Biochemist: The target is a DUF1902 domain-containing protein from Candidatus Zambryskibacteria: MKNIIHFSVSKEGKFYIASAINFAIITQARTLDDLAKNIQEAVEVHFHGENIKELGFSPKPSILANIELPAHV

The starting binder is an antibody Fv: VH: QVQLQQSGAELVRAGSSVKMSCKASGYSINKLLLNWVKQRPGQGLEWIGYIYSYKGEISYNEKFKGKTTLTVDRSSSTAYMQLRSLTSEDAAVYFCARGLMYPPEGTPSPLDSWGQGTTLTVSS VL: DIQMTQTTSSLSASLGDRVTISCRASQDIDGQLNWYQQKPDGTVKLLIYYASILQSGVPSRFSGSGSGTDYSLTISNLEHEDIATYFCQQIYGGTATFGGGTKLEIK

A model of the two together, with the target as the first chain:
């Protein structure tokens, strides 16, 4: 049973790019706040009209986004 | 895997209208950011616009505003593009293509899946 | 509209070569530049998006680079299947625009 939808986030120039792991979901934004909103919408659109339980998910899965940030050390 | 199947070649009289289709299979059209692109023979590509039917959002290249109408029929998973008042300038291959990213952010997305194209010939 | 210029309209190279195709924008497009491949049969494929991100399923011998107004596509270890026309596209403005294309031939 999958409780979490995983995203990998990287910064490309002035944009954050978020890609879902195991799904064809990609989104982007210039700020992390807007990226979080866009991830939620992209997930909503992707699963709209789907039986998420038949896809192996719990009824209300959460989203975990791993964000790679450069360390200026 | 999403596939976009476009309607067949069209031969249409100048001054009339044409409506071509783009059917999505393996994926619901209402989940697509669906774009249309024009290519005249031996020429580059021109972006026409997109329709994002999930939110009812349509965006047109200003050059094609008034020339084109984009619609979606969700029940048949088919998008349509209508061209009106045809001239020889409209003779081209027209592609539909899926936008990679959503929401659109007020700009077009990269186009990661393309239909095979519909050839439009305009007769006088 | 932002104009995209590919000054080289055609290019000949040998199998195994490394080729670079250039694209220039009329203004800074902040890396919002895509590359497409159109095969001779007319089929179109996304290669690179946001200047340097390789699309899923595209061979790693394709790469993109650039910033500001100047961008390039590099094809390493050229193969017969790379015979195509290559288009850049900006998506920075509200109206996306394409370059005129660069036709690649294998001699």

Where do they meet?

Structural biologist: Every structure and binding effect here is computed, and none is measured. Numbering runs sequentially along each chain; binder residues carry VH or VL, and unprefixed residues are the target's. CDR-H3 lies between the target's strand at I26 to Q28 and a helix bearing N38, E41, A42 and V45. CDR-H1 and CDR-H2 reach that helix and the following loop, while VL covers E12, K14, F15 and I17.

Biochemist: What is your verdict on VH Y102W?

Structural biologist: Neutral; predicted binding is about flat, so tyrosine stays. Either ring in this CDR-H3 position rests against A42 and V45, with a backbone hydrogen bond to T27. Tryptophan adds a backbone bond to I26, but VH E105 loses its bond to N38.

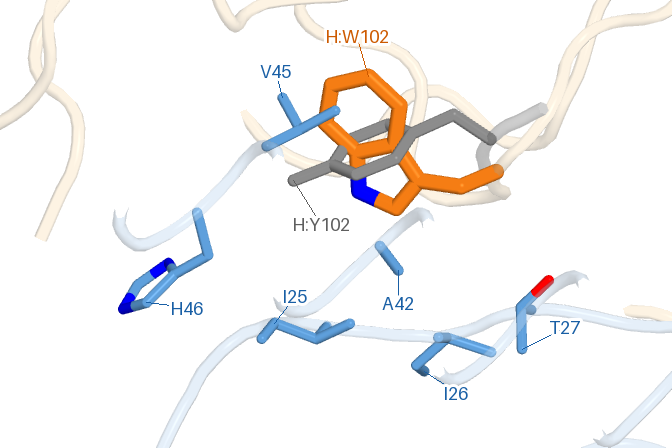
VH Y102W beside I26, T27, A42 and V45, with the old side chain gray, the new one orange and target residues blue. These views use one predicted model apiece and draw its polar contacts as dashes; only those that persist from model to model count as bonds in the text.

Biochemist: Does the VH Y52N mutant retain less affinity than the best design so far?

Structural biologist: Yes, it is predicted to retain less. This CDR-H2 tyrosine only grazes E41 and V45, and asparagine makes no lasting contact. VH K31, VH M101 and VH P103 each lose some packing too, so the tyrosine may support neighbouring loops.

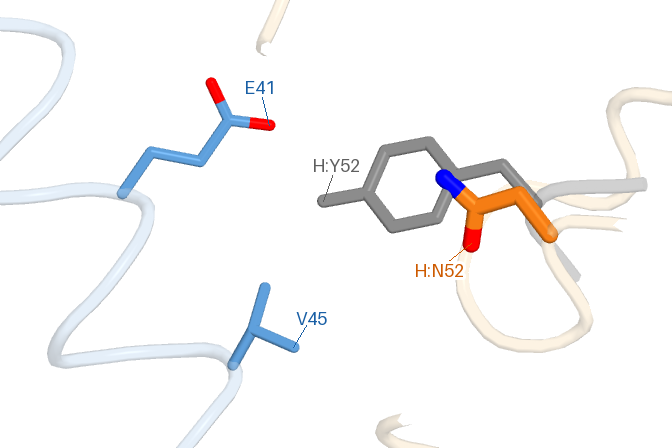
VH Y52N with target E41 and V45.

Biochemist: With VH Y54I and VH M101L together, does the binder attach better?

Structural biologist: Yes, it is predicted to attach better, and both are carried forward. In CDR-H2, isoleucine keeps the tyrosine's contacts with V45 and H48. In CDR-H3, leucine keeps T27 and Q28 but gives up methionine's I17 and I26, while VH L100 gains packing against A24 and a backbone hydrogen bond with I26. Compact hydrophobic side chains may seat the loops better, though neither mutation can take the credit alone.

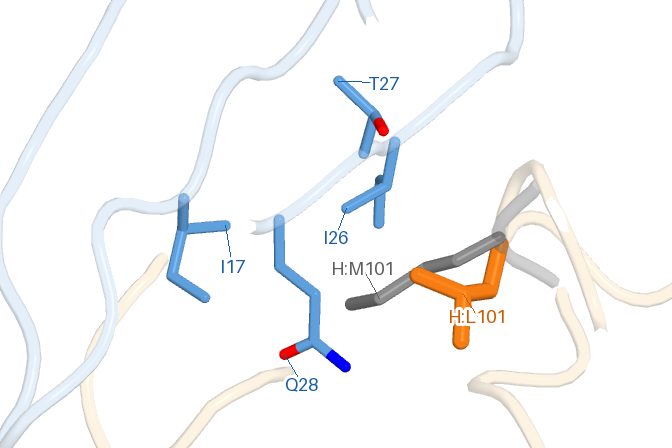
VH M101L with target I17, I26, T27 and Q28.

Biochemist: Gain, loss or no change from VH L101I?

Structural biologist: A predicted loss. Isoleucine adds I26 to leucine's contacts, but VH L100 loses its A24 packing and its backbone bond with I26. Branching next to the backbone may fit poorly against this strand.

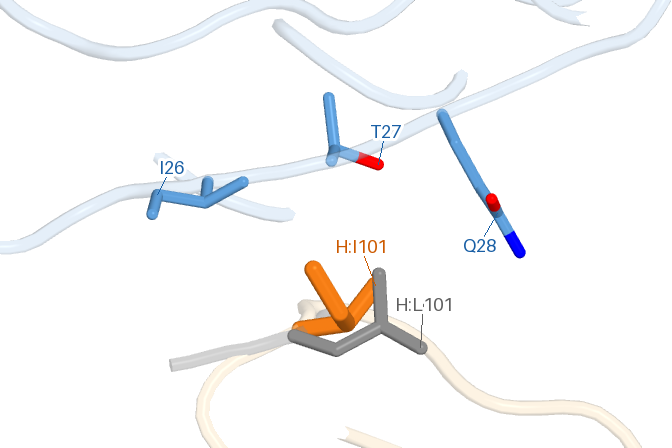
VH L101I with target I26, T27 and Q28.

Biochemist: If the best design so far acquires VH P110A, which way does binding move?

Structural biologist: Downward, by prediction. This CDR-H3 proline only brushes I26, and alanine has no stable contact. The same VH L100 contacts disappear. Proline restricts the backbone, so its contribution may be to the loop's shape.

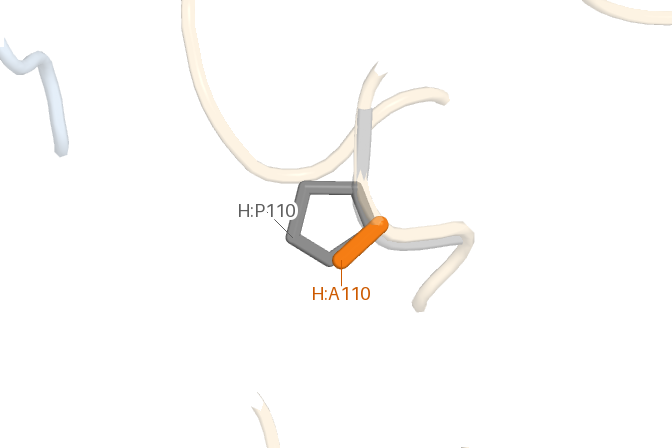
VH P110A, with the old binder laid onto the new pose and no target residue near enough to draw.

Biochemist: What is the expected outcome of VH Y52L with VL Y50N?

Structural biologist: Binding is expected to be impaired. Leucine loses the tyrosine's light touch on V45. In CDR-L2, asparagine still hydrogen-bonds to Q28 but no longer covers I17. Uncovering that hydrophobic side chain may be costly, but the two effects cannot be separated.

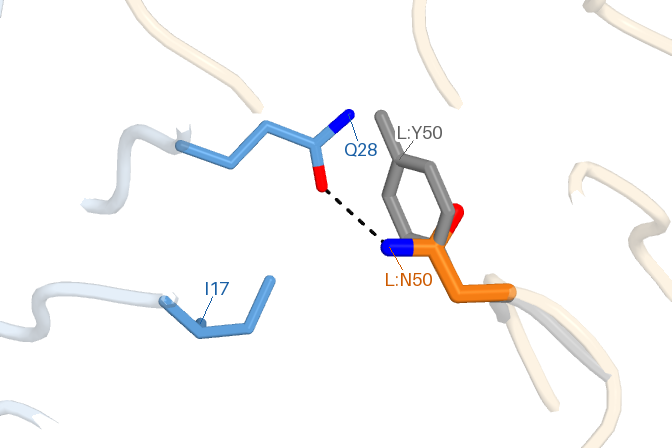
VL Y50N with target I17 and Q28, the old binder laid onto the new pose.

Biochemist: How do you judge VH Y27L with VH K31S?

Structural biologist: Unfavourable; predicted binding goes down. In CDR-H1, VH Y27 hydrogen-bonds to H46, while VH K31 bonds to the backbone of H46 and H48 and forms a salt bridge with E50. The replacements merely skim the helix. Leucine lacks a hydroxyl and serine lacks lysine's reach and charge, so either could be responsible.

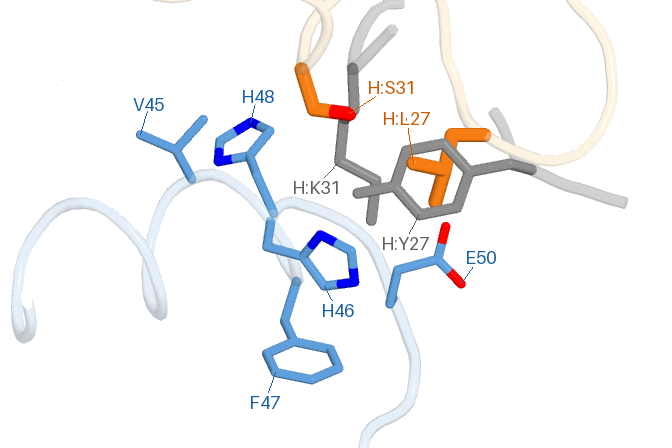
VH Y27L and VH K31S with target V45, H46, H48 and E50.

Biochemist: Does the mutant with VH G99A and VH P103V retain less affinity?

Structural biologist: No, predicted affinity is about the same, and neither is kept. VH position 99 makes no lasting contact either way, and valine trades proline's faint contacts with T27 and N38 for one with Q28. Elsewhere in CDR-H3, gains at VH Y102 may offset losses at VH L100 and VH L101.

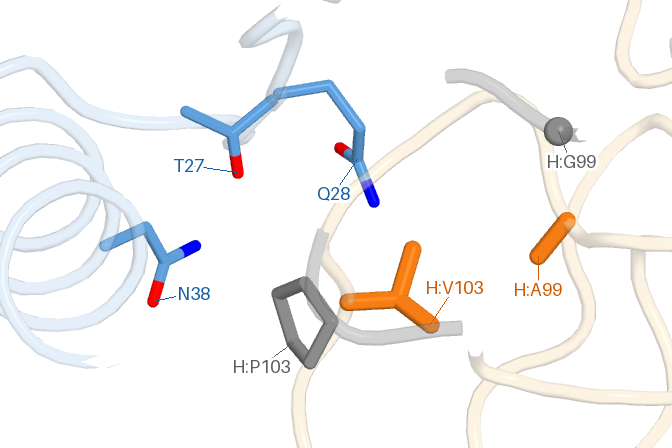
VH G99A and VH P103V with target T27, Q28 and N38.

Biochemist: Does the binder attach better after VL Q32M?

Structural biologist: No, it is modelled as attaching less well. The CDR-L1 glutamine lies against F15, whereas methionine leaves that ring and only grazes R30. Methionine is more hydrophobic, but that probably helps little when it settles away from F15.

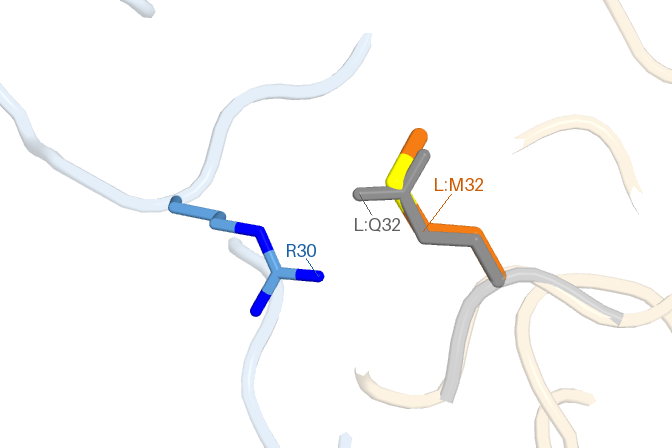
VL Q32M with target R30, the old binder laid onto the new pose.

Biochemist: Is VH L32K a gain, a loss or no change?

Structural biologist: A predicted gain, and it is carried forward. The CDR-H1 leucine has no stable contact, and lysine just reaches A24. VH K31 regains packing against V45 and H48, and VH Y102 picks up I25, so the benefit may be indirect. VH Y27 loses its bond to H46, and VH L100 its A24 packing and I26 backbone bond, which suggests these are dispensable.

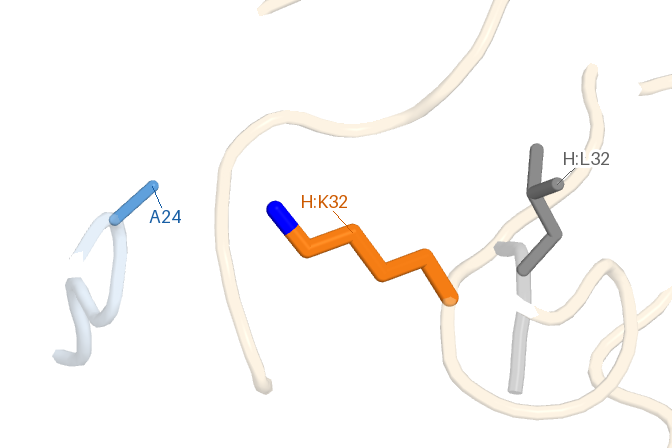
VH L32K with target A24, the old binder laid onto the new pose.

Biochemist: Suppose that design acquires VH Y102M. Where does binding go?

Structural biologist: Downward, in the prediction. Methionine keeps the backbone bonds to I26 and T27 and the packing against I25, A42, V45 and H46, but loses tyrosine's hydrogen bond to H46. Since tryptophan is tolerated in the starting design, a broad, rigid ring may matter as well as that bond.

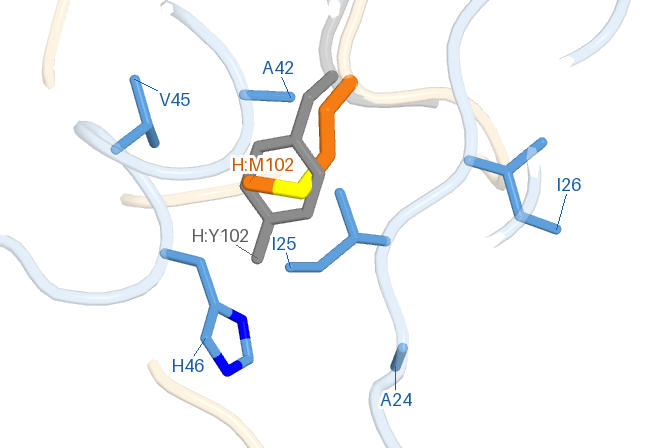
VH Y102M with target I25, I26, A42, V45 and H46.

Biochemist: What should we expect from VH P104K?

Structural biologist: Weaker predicted binding. Both residues at this CDR-H3 position lie against N38, and lysine adds a salt bridge with E41, so the contacts do not explain the result. Losing proline's rigidity may cost more than the charge pair returns.

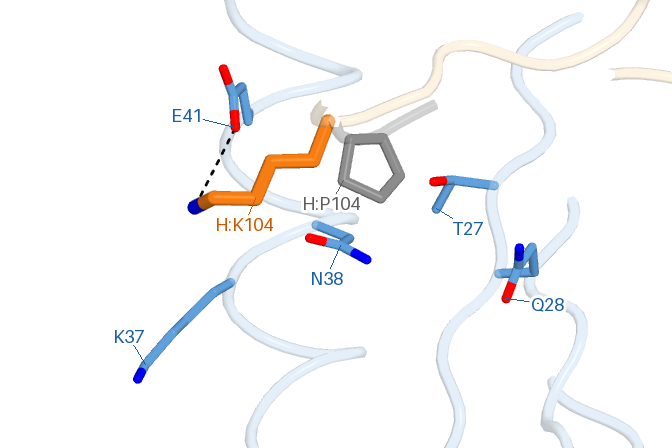
VH P104K with target K37, N38 and E41.

Biochemist: What verdict does VH Y102D get?

Structural biologist: Unfavourable; computed binding falls. The backbone bonds and A42 contact survive, but I25, V45 and H46 are let go. Aspartate is probably too short for this largely hydrophobic patch, and its charge costly to bury.

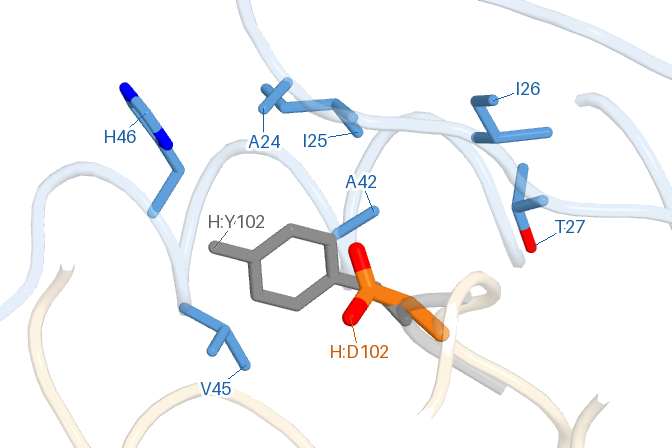
VH Y102D with target I25, A42, V45 and H46.

Biochemist: Does the VL Q32V mutant hold less affinity than the best design so far?

Structural biologist: No, it is predicted to hold more, and valine is kept. Like glutamine, it sits against F15. Nearby, VL S52 gains a hydrogen bond to E12 and VL I53 meets I17, although VL D30 loses its bond to the K14 backbone. A short nonpolar side chain seems to suit the F15 ring, which the longer methionine misses.

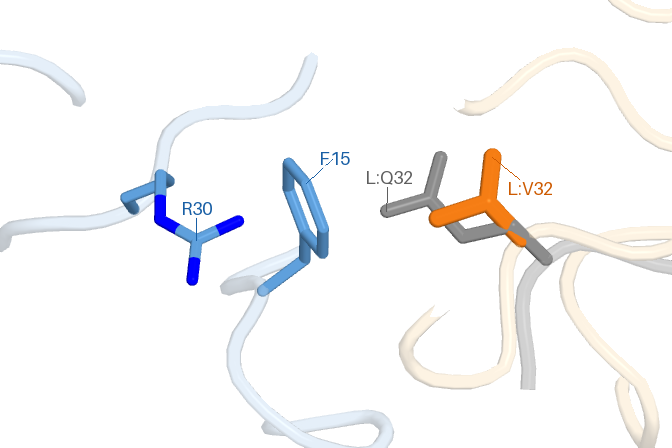
VL Q32V with target F15 and R30.

Biochemist: Is attachment better with VH P103L and VL S52G?

Structural biologist: No, predicted attachment is poorer. Leucine rests on Q28 where proline only brushes T27, and glycine removes the CDR-L2 hydrogen bond to E12. VH I54 also loses packing with H48, and VH K55 with E41. This mutant alone cannot apportion the cost.

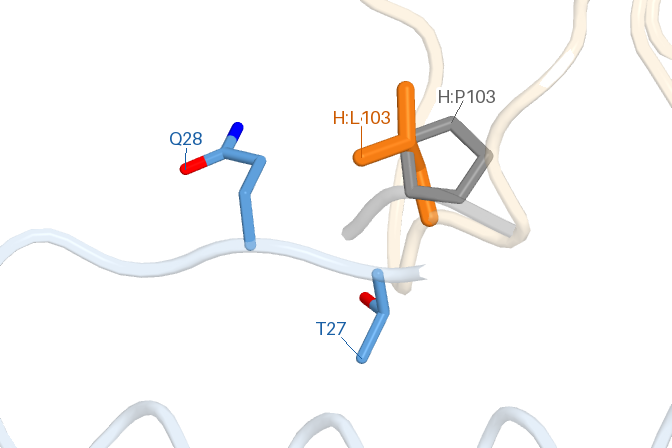
VH P103L in the double mutant, with target T27 and Q28.

Biochemist: And VH P103L alone: gain, loss or no change?

Structural biologist: A predicted loss, even with VL S52 intact. Leucine again reaches Q28, the same CDR-H2 packing disappears, and VH K31 loses its salt bridge with E50. The larger side chain may gain on the strand at the expense of the helix side.

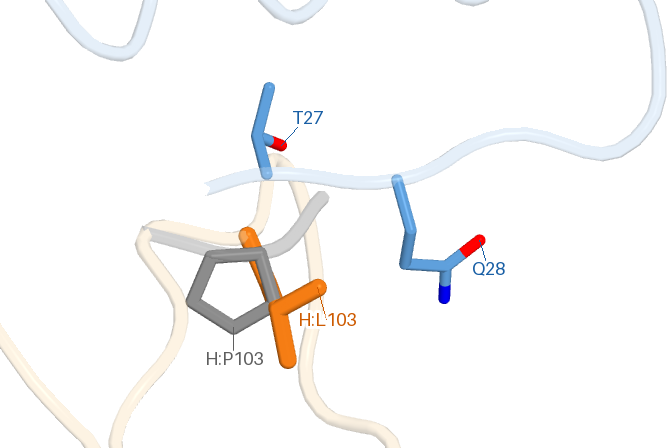
VH P103L alone, with target T27 and Q28.

Biochemist: If the best design so far takes VH Y52F, which way does binding move?

Structural biologist: The prediction is downward. Both rings only graze V45, but without the hydroxyl, VH K55 loses its packing and salt bridge with E41, and VH Y102 shifts contacts from I25 to T27 and E41. The whole tyrosine may help organise its neighbours, which would also fit the asparagine and leucine mutants.

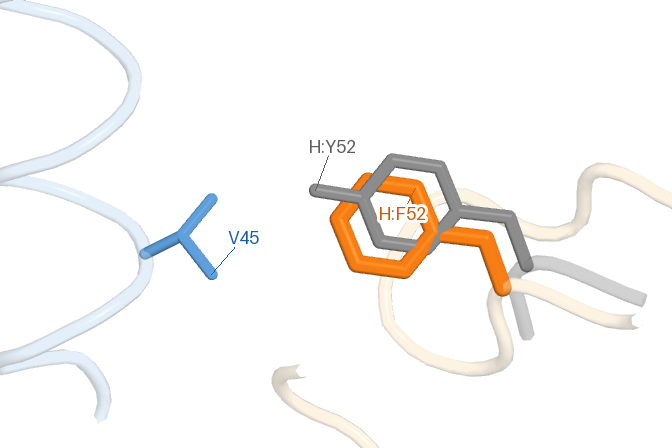
VH Y52F with target V45.

Biochemist: What is the expected result of VH P110I?

Structural biologist: Binding is expected to weaken. Isoleucine packs against I26, where proline now has no lasting contact, but VH K55 lets go of E41 and VH K31 of V45. With both alanine and isoleucine faring worse, proline's backbone constraint is the likelier asset.

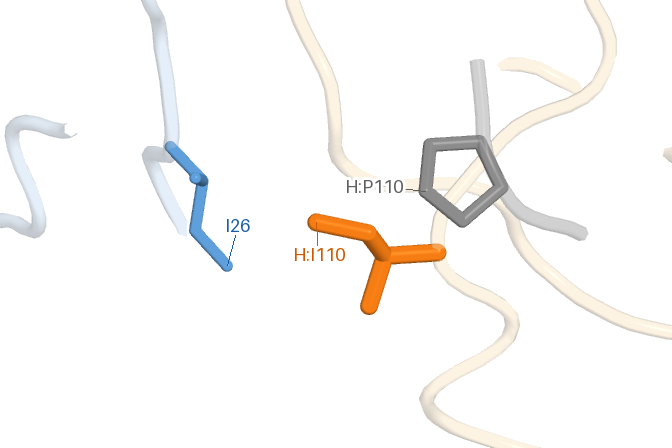
VH P110I with target I26.

Biochemist: Which design comes out best overall?

Structural biologist: The one with VH L32K, VH Y54I, VH M101L and VL Q32V. It is predicted to bind far better than the start, and its interface is modelled with confidence: VH: QVQLQQSGAELVRAGSSVKMSCKASGYSINKKLLNWVKQRPGQGLEWIGYIYSIKGEISYNEKFKGKTTLTVDRSSSTAYMQLRSLTSEDAAVYFCARGLLYPPEGTPSPLDSWGQGTTLTVSS VL: DIQMTQTTSSLSASLGDRVTISCRASQDIDGVLNWYQQKPDGTVKLLIYYASILQSGVPSRFSGSGSGTDYSLTISNLEHEDIATYFCQQIYGGTATFGGGTKLEIK

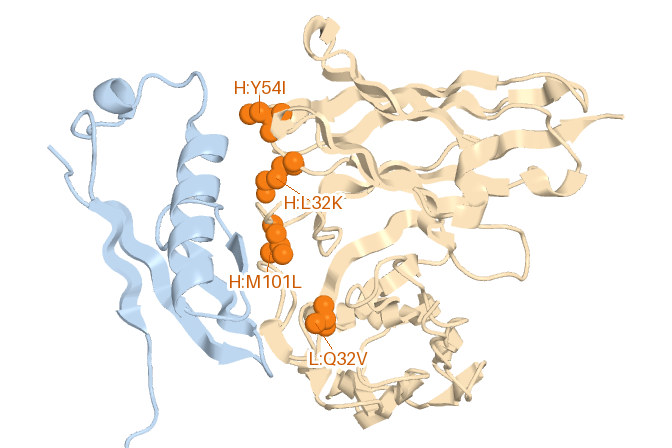
The final complex, with the target pale blue, the binder pale orange and side chains that differ from the start as orange spheres.

Biochemist: So what does this target want from a binder?

Structural biologist: The predictions favour an aromatic residue at VH 102, covering I25, A42, V45 and H46, with backbone bonds to I26 and T27. Leucines at VH 100 and VH 101 lie beside it on I26. Along the helix and the following loop, the favoured design has VH I54 against V45 and H48, VH K55 paired with E41, and VH K31 reaching E50 and the backbone of H46 and H48. Lysine is also preferred to leucine at VH 32, despite little direct contact.

On the other side, they favour nonpolar cover for F15 and I17 from a compact VL V32, together with VL Y50 and VL I53. Polar partners border that patch: VL D30 for K14 and R30, and VL S52 for E12.

They disfavour methionine or aspartate at VH 102, isoleucine at VH 101, leucine at VH 103 and methionine at VL 32. They also favour keeping VH Y52, VH P104 and VH P110, which probably shape the loops: replacing either proline lowers predicted binding even when it adds a contact.